Designing a nanobody against a Streptomyces DUF3168 protein

The target is a DUF3168 domain-containing protein from an unclassified Streptomyces, possibly just one domain of it: MMRTRSLPVGELIIKAALDHYLKGVKVLLVAPGKLPVEPTVYLKRTGGVAASPGEVDQGTYQFRVFGGRFSEAAELGQALRDALYAAEAAQFSTAKGRMGKVTEISAPSPLTQENEGSPFVRYATYNVITR

The starting nanobody, numbered sequentially rather than by an antibody scheme, is: QVQLVESGGGLVQSGDSLRLSCTASGRISSFLSMGWYRQAPGKRRELVADILSNGSTFYADSVKGRFTISRDNTKDTVYLQMNSLKPEDTAVYYCNAVSKRNIKGYWGKGTQVTVSS

Backbone model:
């Protein structure tokens, strides 16, 4: 019996796309232990399904955007949005997978009750199809 | 609508060089990125090299040190210089561009590169 799910790891192709489009930004798959002082994006898969056996993955991803100042975090949030849609538009692909449809679920914004305790963190949620 | 036209593909021997050109019907200064993808039979299309509007370049690990991307804004053309070609470089090479203004993607029809051993 074979499990059916996408073979490409969605976090890896999304990280590759962000590394490509976000100059000078550190992209993490493991939560930082302390607030980063440099421009940083952390992404975490929070849900999703494999839509086709081994070919298409529909993931939900949370992004945390860290800047040293309020304006830097806001600008990086916008850059994250632009990078994700540029990757979709290019059908960005490497050996790690291909970027498909990007759907914004929650635009980059500060949350009033979050969290790691910094007003310089922005949160966003996107559905990303990868294959 | 932007059109991208590739040229420079062909059949070559291992160790040879080729230069691919991609000419845009509009100004390439209006693009966020412009570059090259390739697709070999039975494989997914993969990024080979890309140049961003700020001049930053990217190369796939498999071509680093052998391929060089460059652009000429006066001719609205991006070039891929491919040196030390190997049979595994055999693929259709596609030009790709992403516009700055509305983040829209454009593709050329592709040009075949075949490297015989």
């Amino acid at each position: 019996m074979m499990r059916t799910r996408s073979l490409p790891v969605g976090e890896l192709i999304i990280k590759a796309a962000l590394d490509h489009y976000l100059k000078g930004v550190k992209v993490l798959l493991v939560a930082p232990g302390k607030l980063p002082v440099e421009p940083t994006v952390y992404l975490k898969r929070t849900g999703g399904v494999a839509a086709s056996p081994g070919e298409v993955d529909q993931g939900t991803y949370q992004f945390r955007v860290f800047g040293g100042r309020f304006s830097e975090a806001a600008e990086l949030g916008q850059a994250l949005r632009d990078a994700l849609y540029a990757a979709e538009a290019a059908q960005f692909s490497t050996a790690k997978g291909r970027m498909g449809k990007v759907t914004e679920i929650s635009a980059p914004s500060p949350l009033t009750q979050e969290n790691e305790g910094s007003p310089f963190v922005r949160y966003a949620t996107y559905n990303v199809i990868t294959r | 609508q932007v059109q991208l036209v590739e040229s420079g593909g062909g059949l070559v021997q291992s160790g040879d060089s080729l230069r691919l050109s991609c000419t845009a019907s509009g100004r390439i200064s209006s693009f966020l990125s412009m570059g090259w993808y390739r697709q070999a039979p039975g494989k997914r299309r993969e990024l080979v090299a890309d140049i961003l509007s700020n001049g930053s370049t990217f190369y796939a690990d498999s071509v680093k040190g052998r391929f060089t991307i460059s652009r000429d804004n006066t001719k609205d053309t991006v070039y891929l210089q491919m040196n030390s070609l190997k049979p595994e470089d055999t693929a259709v090479y596609y030009c790709n561009a992403v516009s700055k203004r509305n983040i829209k993607g454009y593709w050329g029809k592709g040009t075949q590169v075949t490297v015989s051993s």

The structures and binding effects described here may be plausible, but all are computed and none is measured.

What happens with Gly105→Tyr in the binder's CDR3, where the glycine only grazes the target's Ala89?

Prediction: The mutation is expected to hurt badly, and no reliable complex emerges. A glycine this near the target may leave no room for a ring. The starting design remains the incumbent, the best so far and the basis for the next design.

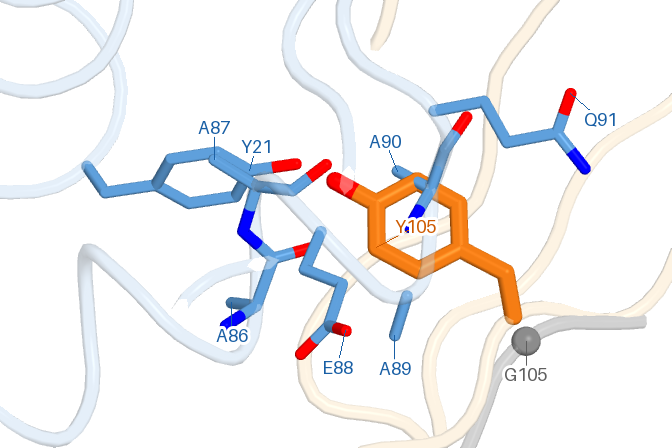
Gly105→Tyr overlaid on the incumbent's pose near Ala89 and Ala90, with the old residue gray, the new one orange and the target's residues blue. In every panel, a dashed line is a polar contact in that particular model; the text counts only contacts that most of the models share.

The binder's Ile103, also in CDR3, rests against the target's Asp82, Tyr85 and Ala86. How does Ile103→Phe fare?

Prediction: This design is expected to be a much weaker binder, with no dependable placement on the target. A rigid aromatic ring probably fits poorly against the helical surface that isoleucine covers.

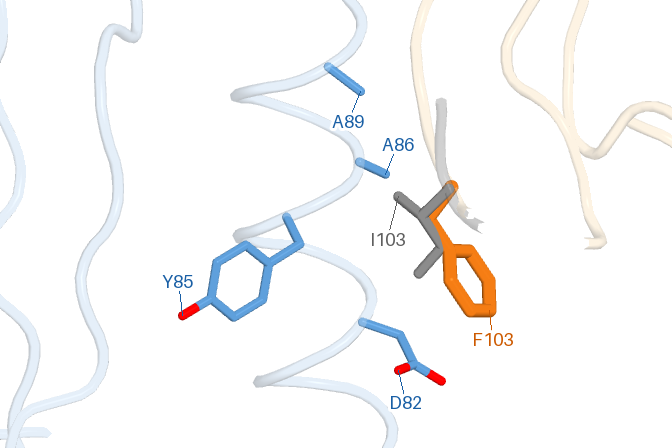
Ile103→Phe overlaid on the incumbent's pose beside the target's Asp82, Tyr85 and Ala86.

What about Phe58→Leu together with Gly105→Leu? The binder's Phe58, in CDR2, lies against the target's His20, while Gly105 skims Ala89.

Prediction: The pair is predicted to be severely damaging, and the binding geometry becomes uncertain. Crowding at position 105 would echo the tyrosine result, but the two mutations cannot be judged separately.

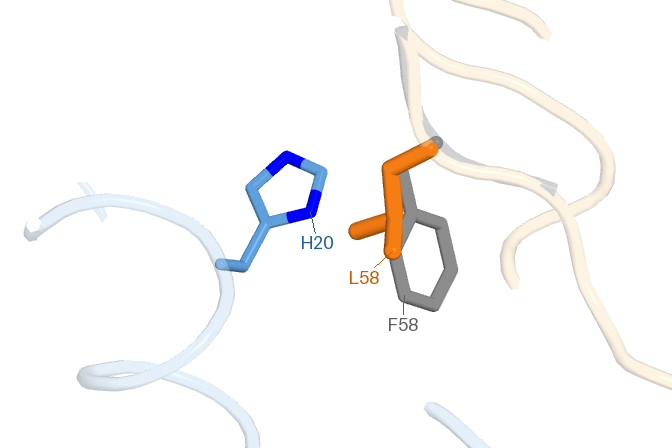
Phe58→Leu overlaid on the incumbent's pose next to the target's His20.

Suppose Phe58→Leu, at the contact with the target's His20, comes instead with Ser33→Asp in CDR1, where the serine brushes the target's Tyr21. What then?

Prediction: The combination is expected to hurt greatly, leaving no trustworthy pose. Aspartate may be costly to shield from water beside an aromatic ring, though the leucine could also be responsible.

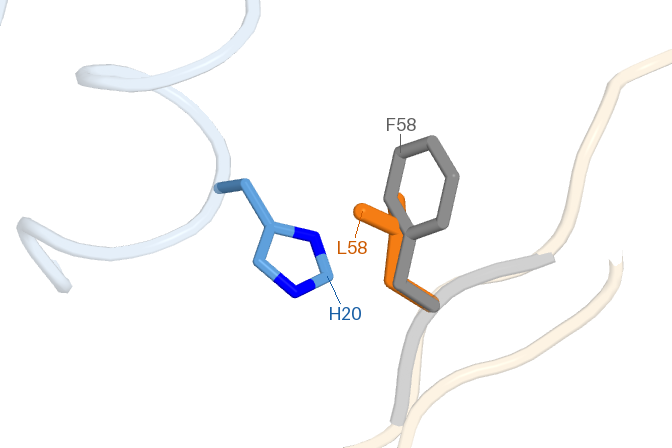
Phe58→Leu overlaid on the incumbent's pose, with the target's His20.

The binder's Asp50, in CDR2, both hydrogen-bonds to and presses against the target's His20, and Gly105 sits at the edge of Ala89. What do Asp50→Glu and Gly105→Glu do together?

Prediction: A far weaker binder is expected, and it finds no convincing position. Glutamate keeps the charge at position 50, but its extra carbon could misplace the hydrogen bond. Adding a side chain at 105 is an equally plausible cause.

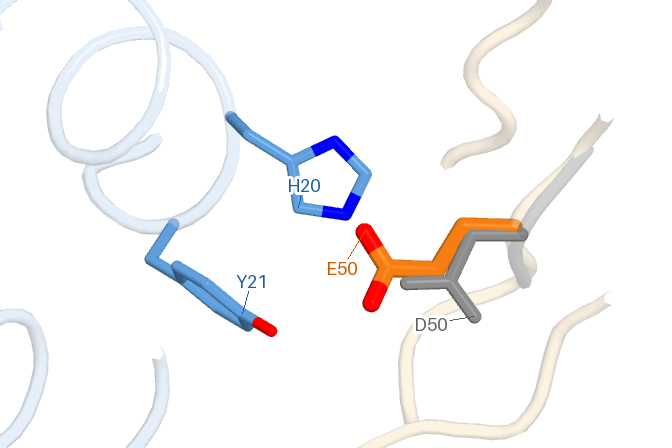
Asp50→Glu overlaid on the incumbent's pose near the target's His20 and Tyr21.

What follows from Ser56→Thr and Asn96→Leu? The binder's Ser56, in CDR2, scarcely reaches the target's Lys23, and Asn96, in CDR3, sits against the target's Ala90.

Prediction: These mutations are predicted to be highly damaging, and the complex cannot be modelled with confidence. Leucine removes an amide capable of hydrogen bonding, which may matter, although threonine's share is unknown.

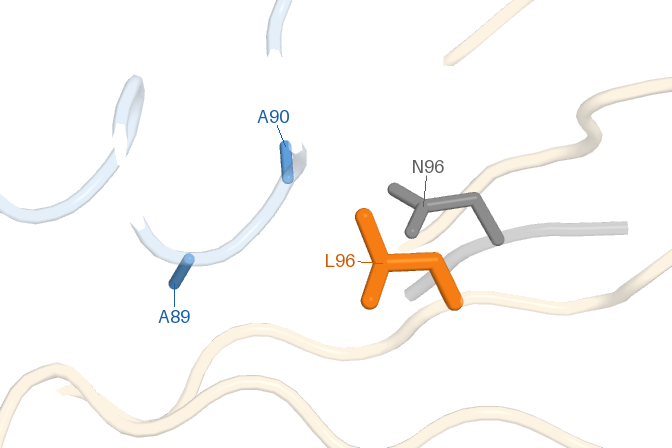
Asn96→Leu with the target's Ala89 and Ala90.

How do Asn54→Asp and Ile103→Met compare with the incumbent? The binder's Asn54, in CDR2, just touches the target's Lys23, while Ile103 covers Asp82, Tyr85 and Ala86.

Prediction: The pair is expected to help, and this design becomes the incumbent, carrying both mutations forward. Met103 keeps the same three partners, and Asp54 still meets Lys23 only lightly. Elsewhere the binder's Trp107 gains contact with the target's Gln91, while its Val98 loses Ala86. Flexible methionine may follow the helix better than isoleucine or phenylalanine, and aspartate may feel the lysine's positive charge, but neither can be credited alone.

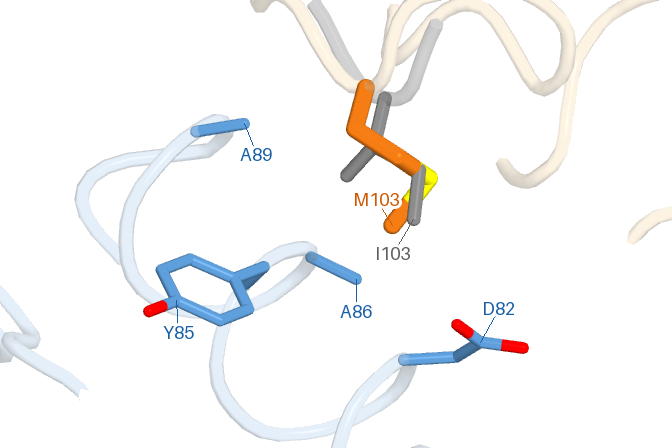
Ile103→Met among the target's Asp82, Tyr85, Ala86 and Ala89.

What if the binder's Asp50, the hydrogen-bonding partner of the target's His20, changes by itself, as Asp50→Leu?

Prediction: The mutation is expected to hurt severely, and no credible pose remains. Leucine has a similar branched shape but cannot hydrogen-bond through its side chain, suggesting that the polar link to His20 matters.

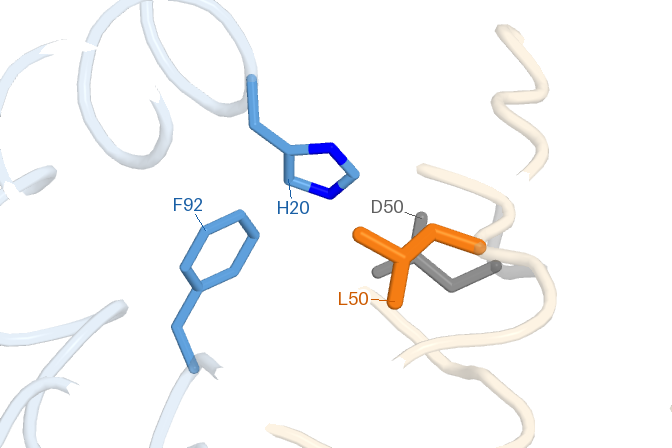
Asp50→Leu overlaid on the incumbent's pose near the target's His20 and Phe92.

In CDR2, the binder's Leu52 leans on the target's Tyr21 and Phe58 on His20. What is the effect of Leu52→Ser with Phe58→His?

Prediction: This is expected to be a much weaker binder, without a well-defined placement. Both mutations trade hydrophobic side chains for more polar ones, which may leave the two target rings poorly covered. Either could dominate.

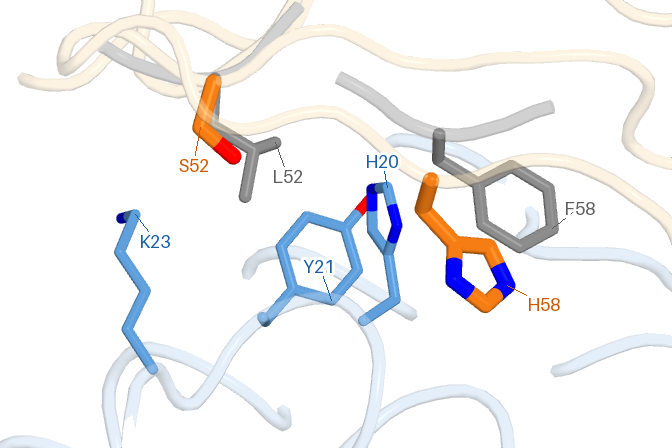
Leu52→Ser and Phe58→His with the target's His20, Tyr21 and Lys23.

In the present incumbent, the binder's Asn96 makes only marginal contact with the target's Ala90. Where does Asn96→Ile lead?

Prediction: It is predicted to be strongly damaging. Ile96 does settle against Ala90, and the binder's Val98 regains Ala86, although its framework Arg44 loses the target's Gly97. Closer packing is therefore no guarantee of a better design. The position may need a polar amide, which would also fit the earlier design containing leucine here.

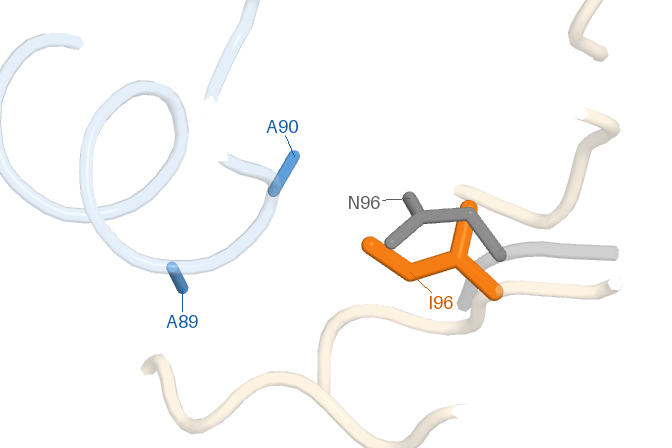
Asn96→Ile beside the target's Ala89 and Ala90.

Consider Leu52→His alone, at the binder's contact with the target's Tyr21. How does it do?

Prediction: The mutation is expected to hurt a great deal, and the pose is no longer reliable. Histidine can stack with tyrosine in principle, but its flat, polar ring is probably a poor substitute for leucine's shape here.

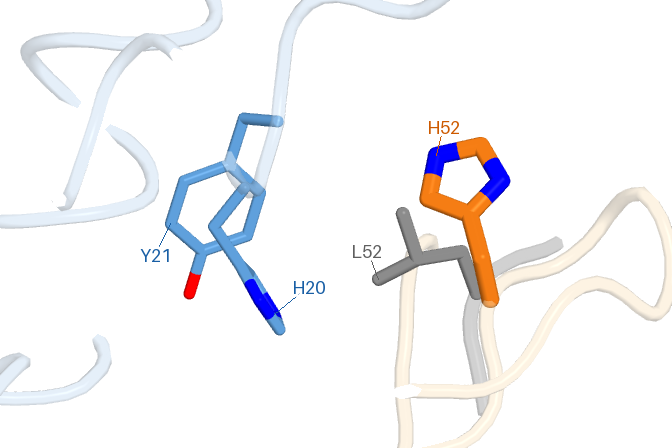
Leu52→His overlaid on the incumbent's pose by the target's His20 and Tyr21.

What does Gly105→Arg do, where the binder's glycine barely meets the target's Ala89?

Prediction: Arginine is predicted to be very damaging, with no convincing complex. Designs with aromatic, aliphatic, acidic and basic residues here all fare poorly, though leucine and glutamate come with other mutations. The simplest inference is that the site needs glycine's small size or backbone freedom.

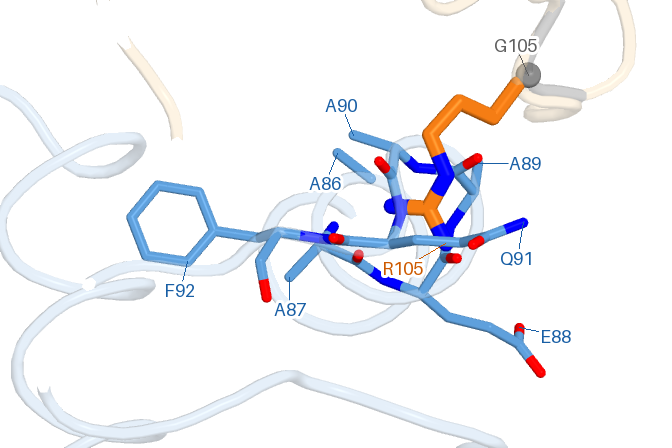
Gly105→Arg overlaid on the incumbent's pose along the target's Ala86 to Phe92.

The binder's Ser33 and Asp54 make glancing contacts with the target's Tyr21 and Lys23, respectively. What comes of Ser33→Asp plus Asp54→Leu?

Prediction: The design is expected to be a far weaker binder, and its position is unresolved. It adds a charge near the tyrosine and removes one near the lysine. Both designs containing Asp33 do badly, but neither isolates it.

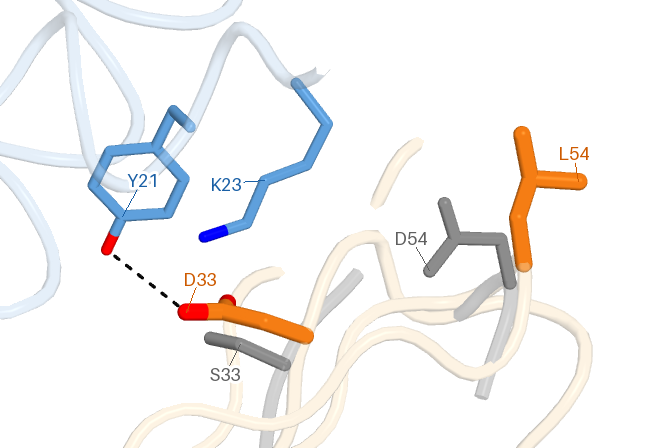
Ser33→Asp and Asp54→Leu with the target's Tyr21 and Lys23.

How about Leu52→Ile, which exchanges the binder residue lying on the target's Tyr21 for its isomer?

Prediction: The swap is expected to hurt sharply, leaving no dependable pose. Isoleucine is similarly hydrophobic but branches closer to the backbone. Taken with serine and histidine, this suggests that leucine's particular shape counts.

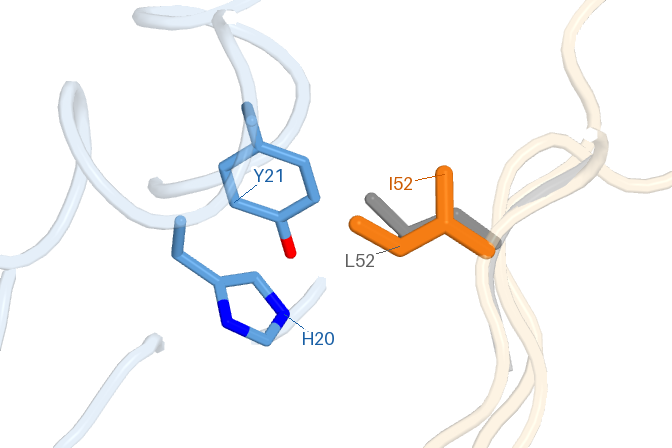
Leu52→Ile next to the target's His20 and Tyr21.

The binder's Ser56 lies just within reach of the target's Lys23. What is the outcome of Ser56→Lys?

Prediction: The mutation is predicted to be heavily damaging. Lys56 comes up against Lys23, and the binder's Trp107 loses the target's Gln91. Repulsion between the two positive charges probably outweighs the added contact.

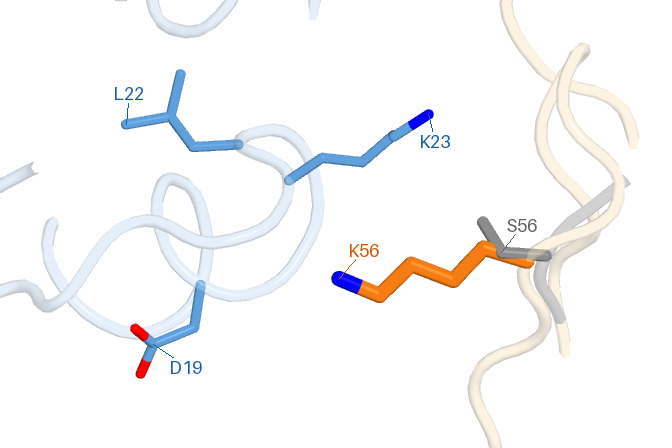
Ser56→Lys near the target's Asp19, Leu22 and Lys23.

What does Phe58→Val do on its own, where the binder's phenylalanine lies against the target's His20?

Prediction: This design is expected to be a stronger binder, and it takes over as the incumbent. Val58 still contacts His20, and the binder's framework Leu47 now joins it there, while Trp107 gives up the target's Gln91. A compact hydrophobic residue may let its neighbours close around the histidine. Leucine and histidine at 58 appear only in paired mutations, so their own effects remain unknown.

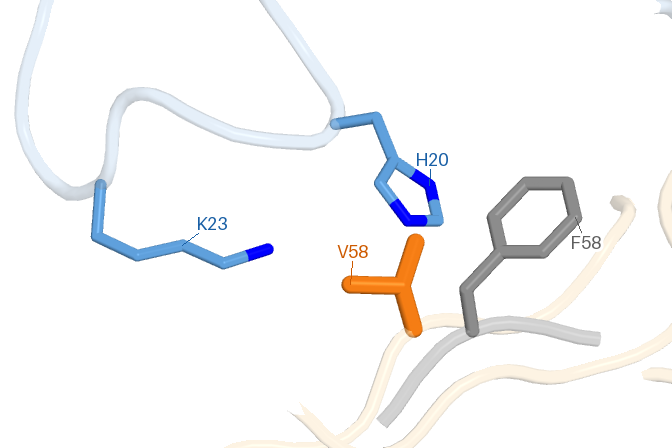
Phe58→Val with the target's His20 and Lys23.

The binder's Val98, in CDR3, rests on the target's Ala89 and Ala90. What results from Val98→Leu?

Prediction: The mutation is expected to hurt substantially, so Val98 stays. Leu98 touches Ala86 and Ala89 instead, while the binder's Leu52 loses Tyr21 and its Met103 loses Tyr85. The longer side chain may prop the two surfaces apart.

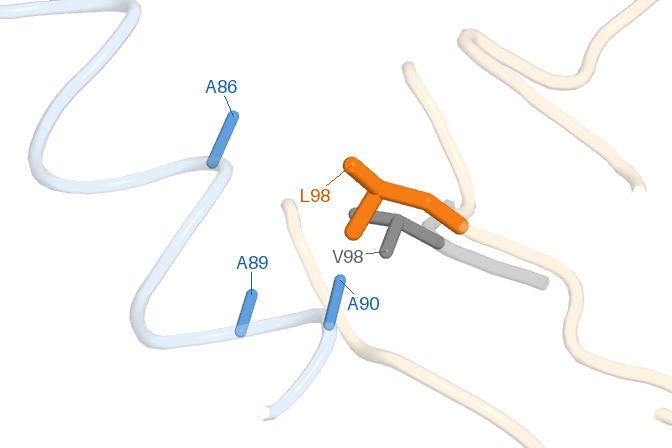
Val98→Leu against the target's Ala86, Ala89 and Ala90.

The best design overall carries Asn54→Asp, Phe58→Val and Ile103→Met. Its interface is modelled with confidence, and it is expected to be a much stronger binder than the starting nanobody: QVQLVESGGGLVQSGDSLRLSCTASGRISSFLSMGWYRQAPGKRRELVADILSDGSTVYADSVKGRFTISRDNTKDTVYLQMNSLKPEDTAVYYCNAVSKRNMKGYWGKGTQVTVSS

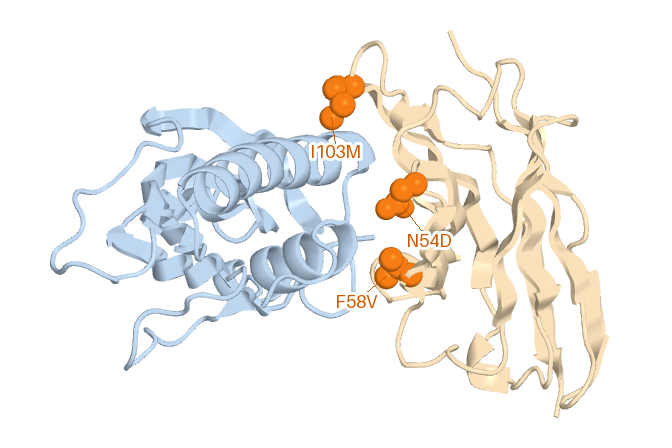
The final complex, with the target pale blue, the binder pale orange and the side chains that differ from the start as orange spheres.

What does this target want from a binder? At its helical His20 and Tyr21, the predictions favor a hydrogen-bonding aspartate at binder position 50, with compact Val58 and Leu47 around the histidine and leucine specifically at 52 against the tyrosine. Near the target's Lys23, they favor avoiding positive charge, and the best design has Asp54 and Ser56.

Along the target's helix from Tyr85 to Ala90, they favor modest hydrophobic side chains: the binder's Met103 on Tyr85 and Ala86, Leu32 on Ala86, and Val98 on Ala89 and Ala90. Position 96 appears to need its asparagine, which in the final model hydrogen-bonds to the backbone of Ala90, and position 105 is best left as glycine.

The binder's framework holds the target's following loop in the model. Tyr37 and Leu47 cover Phe92, Arg45 and Leu47 hydrogen-bond with Ser93, and Glu46 meets Thr94. The binder's Arg44 lies on Ala95 and Gly97 and bonds to the backbone of Arg131, despite the like charge of the target's Arg3 nearby. These framework positions are not varied, so their preferences are untested.

Above all, the predictions favor a close fit over added bulk, and weigh against a ring at 103, a longer side chain at 98, hydrophobic replacements at 50 or 96, and a lysine facing the target's Lys23.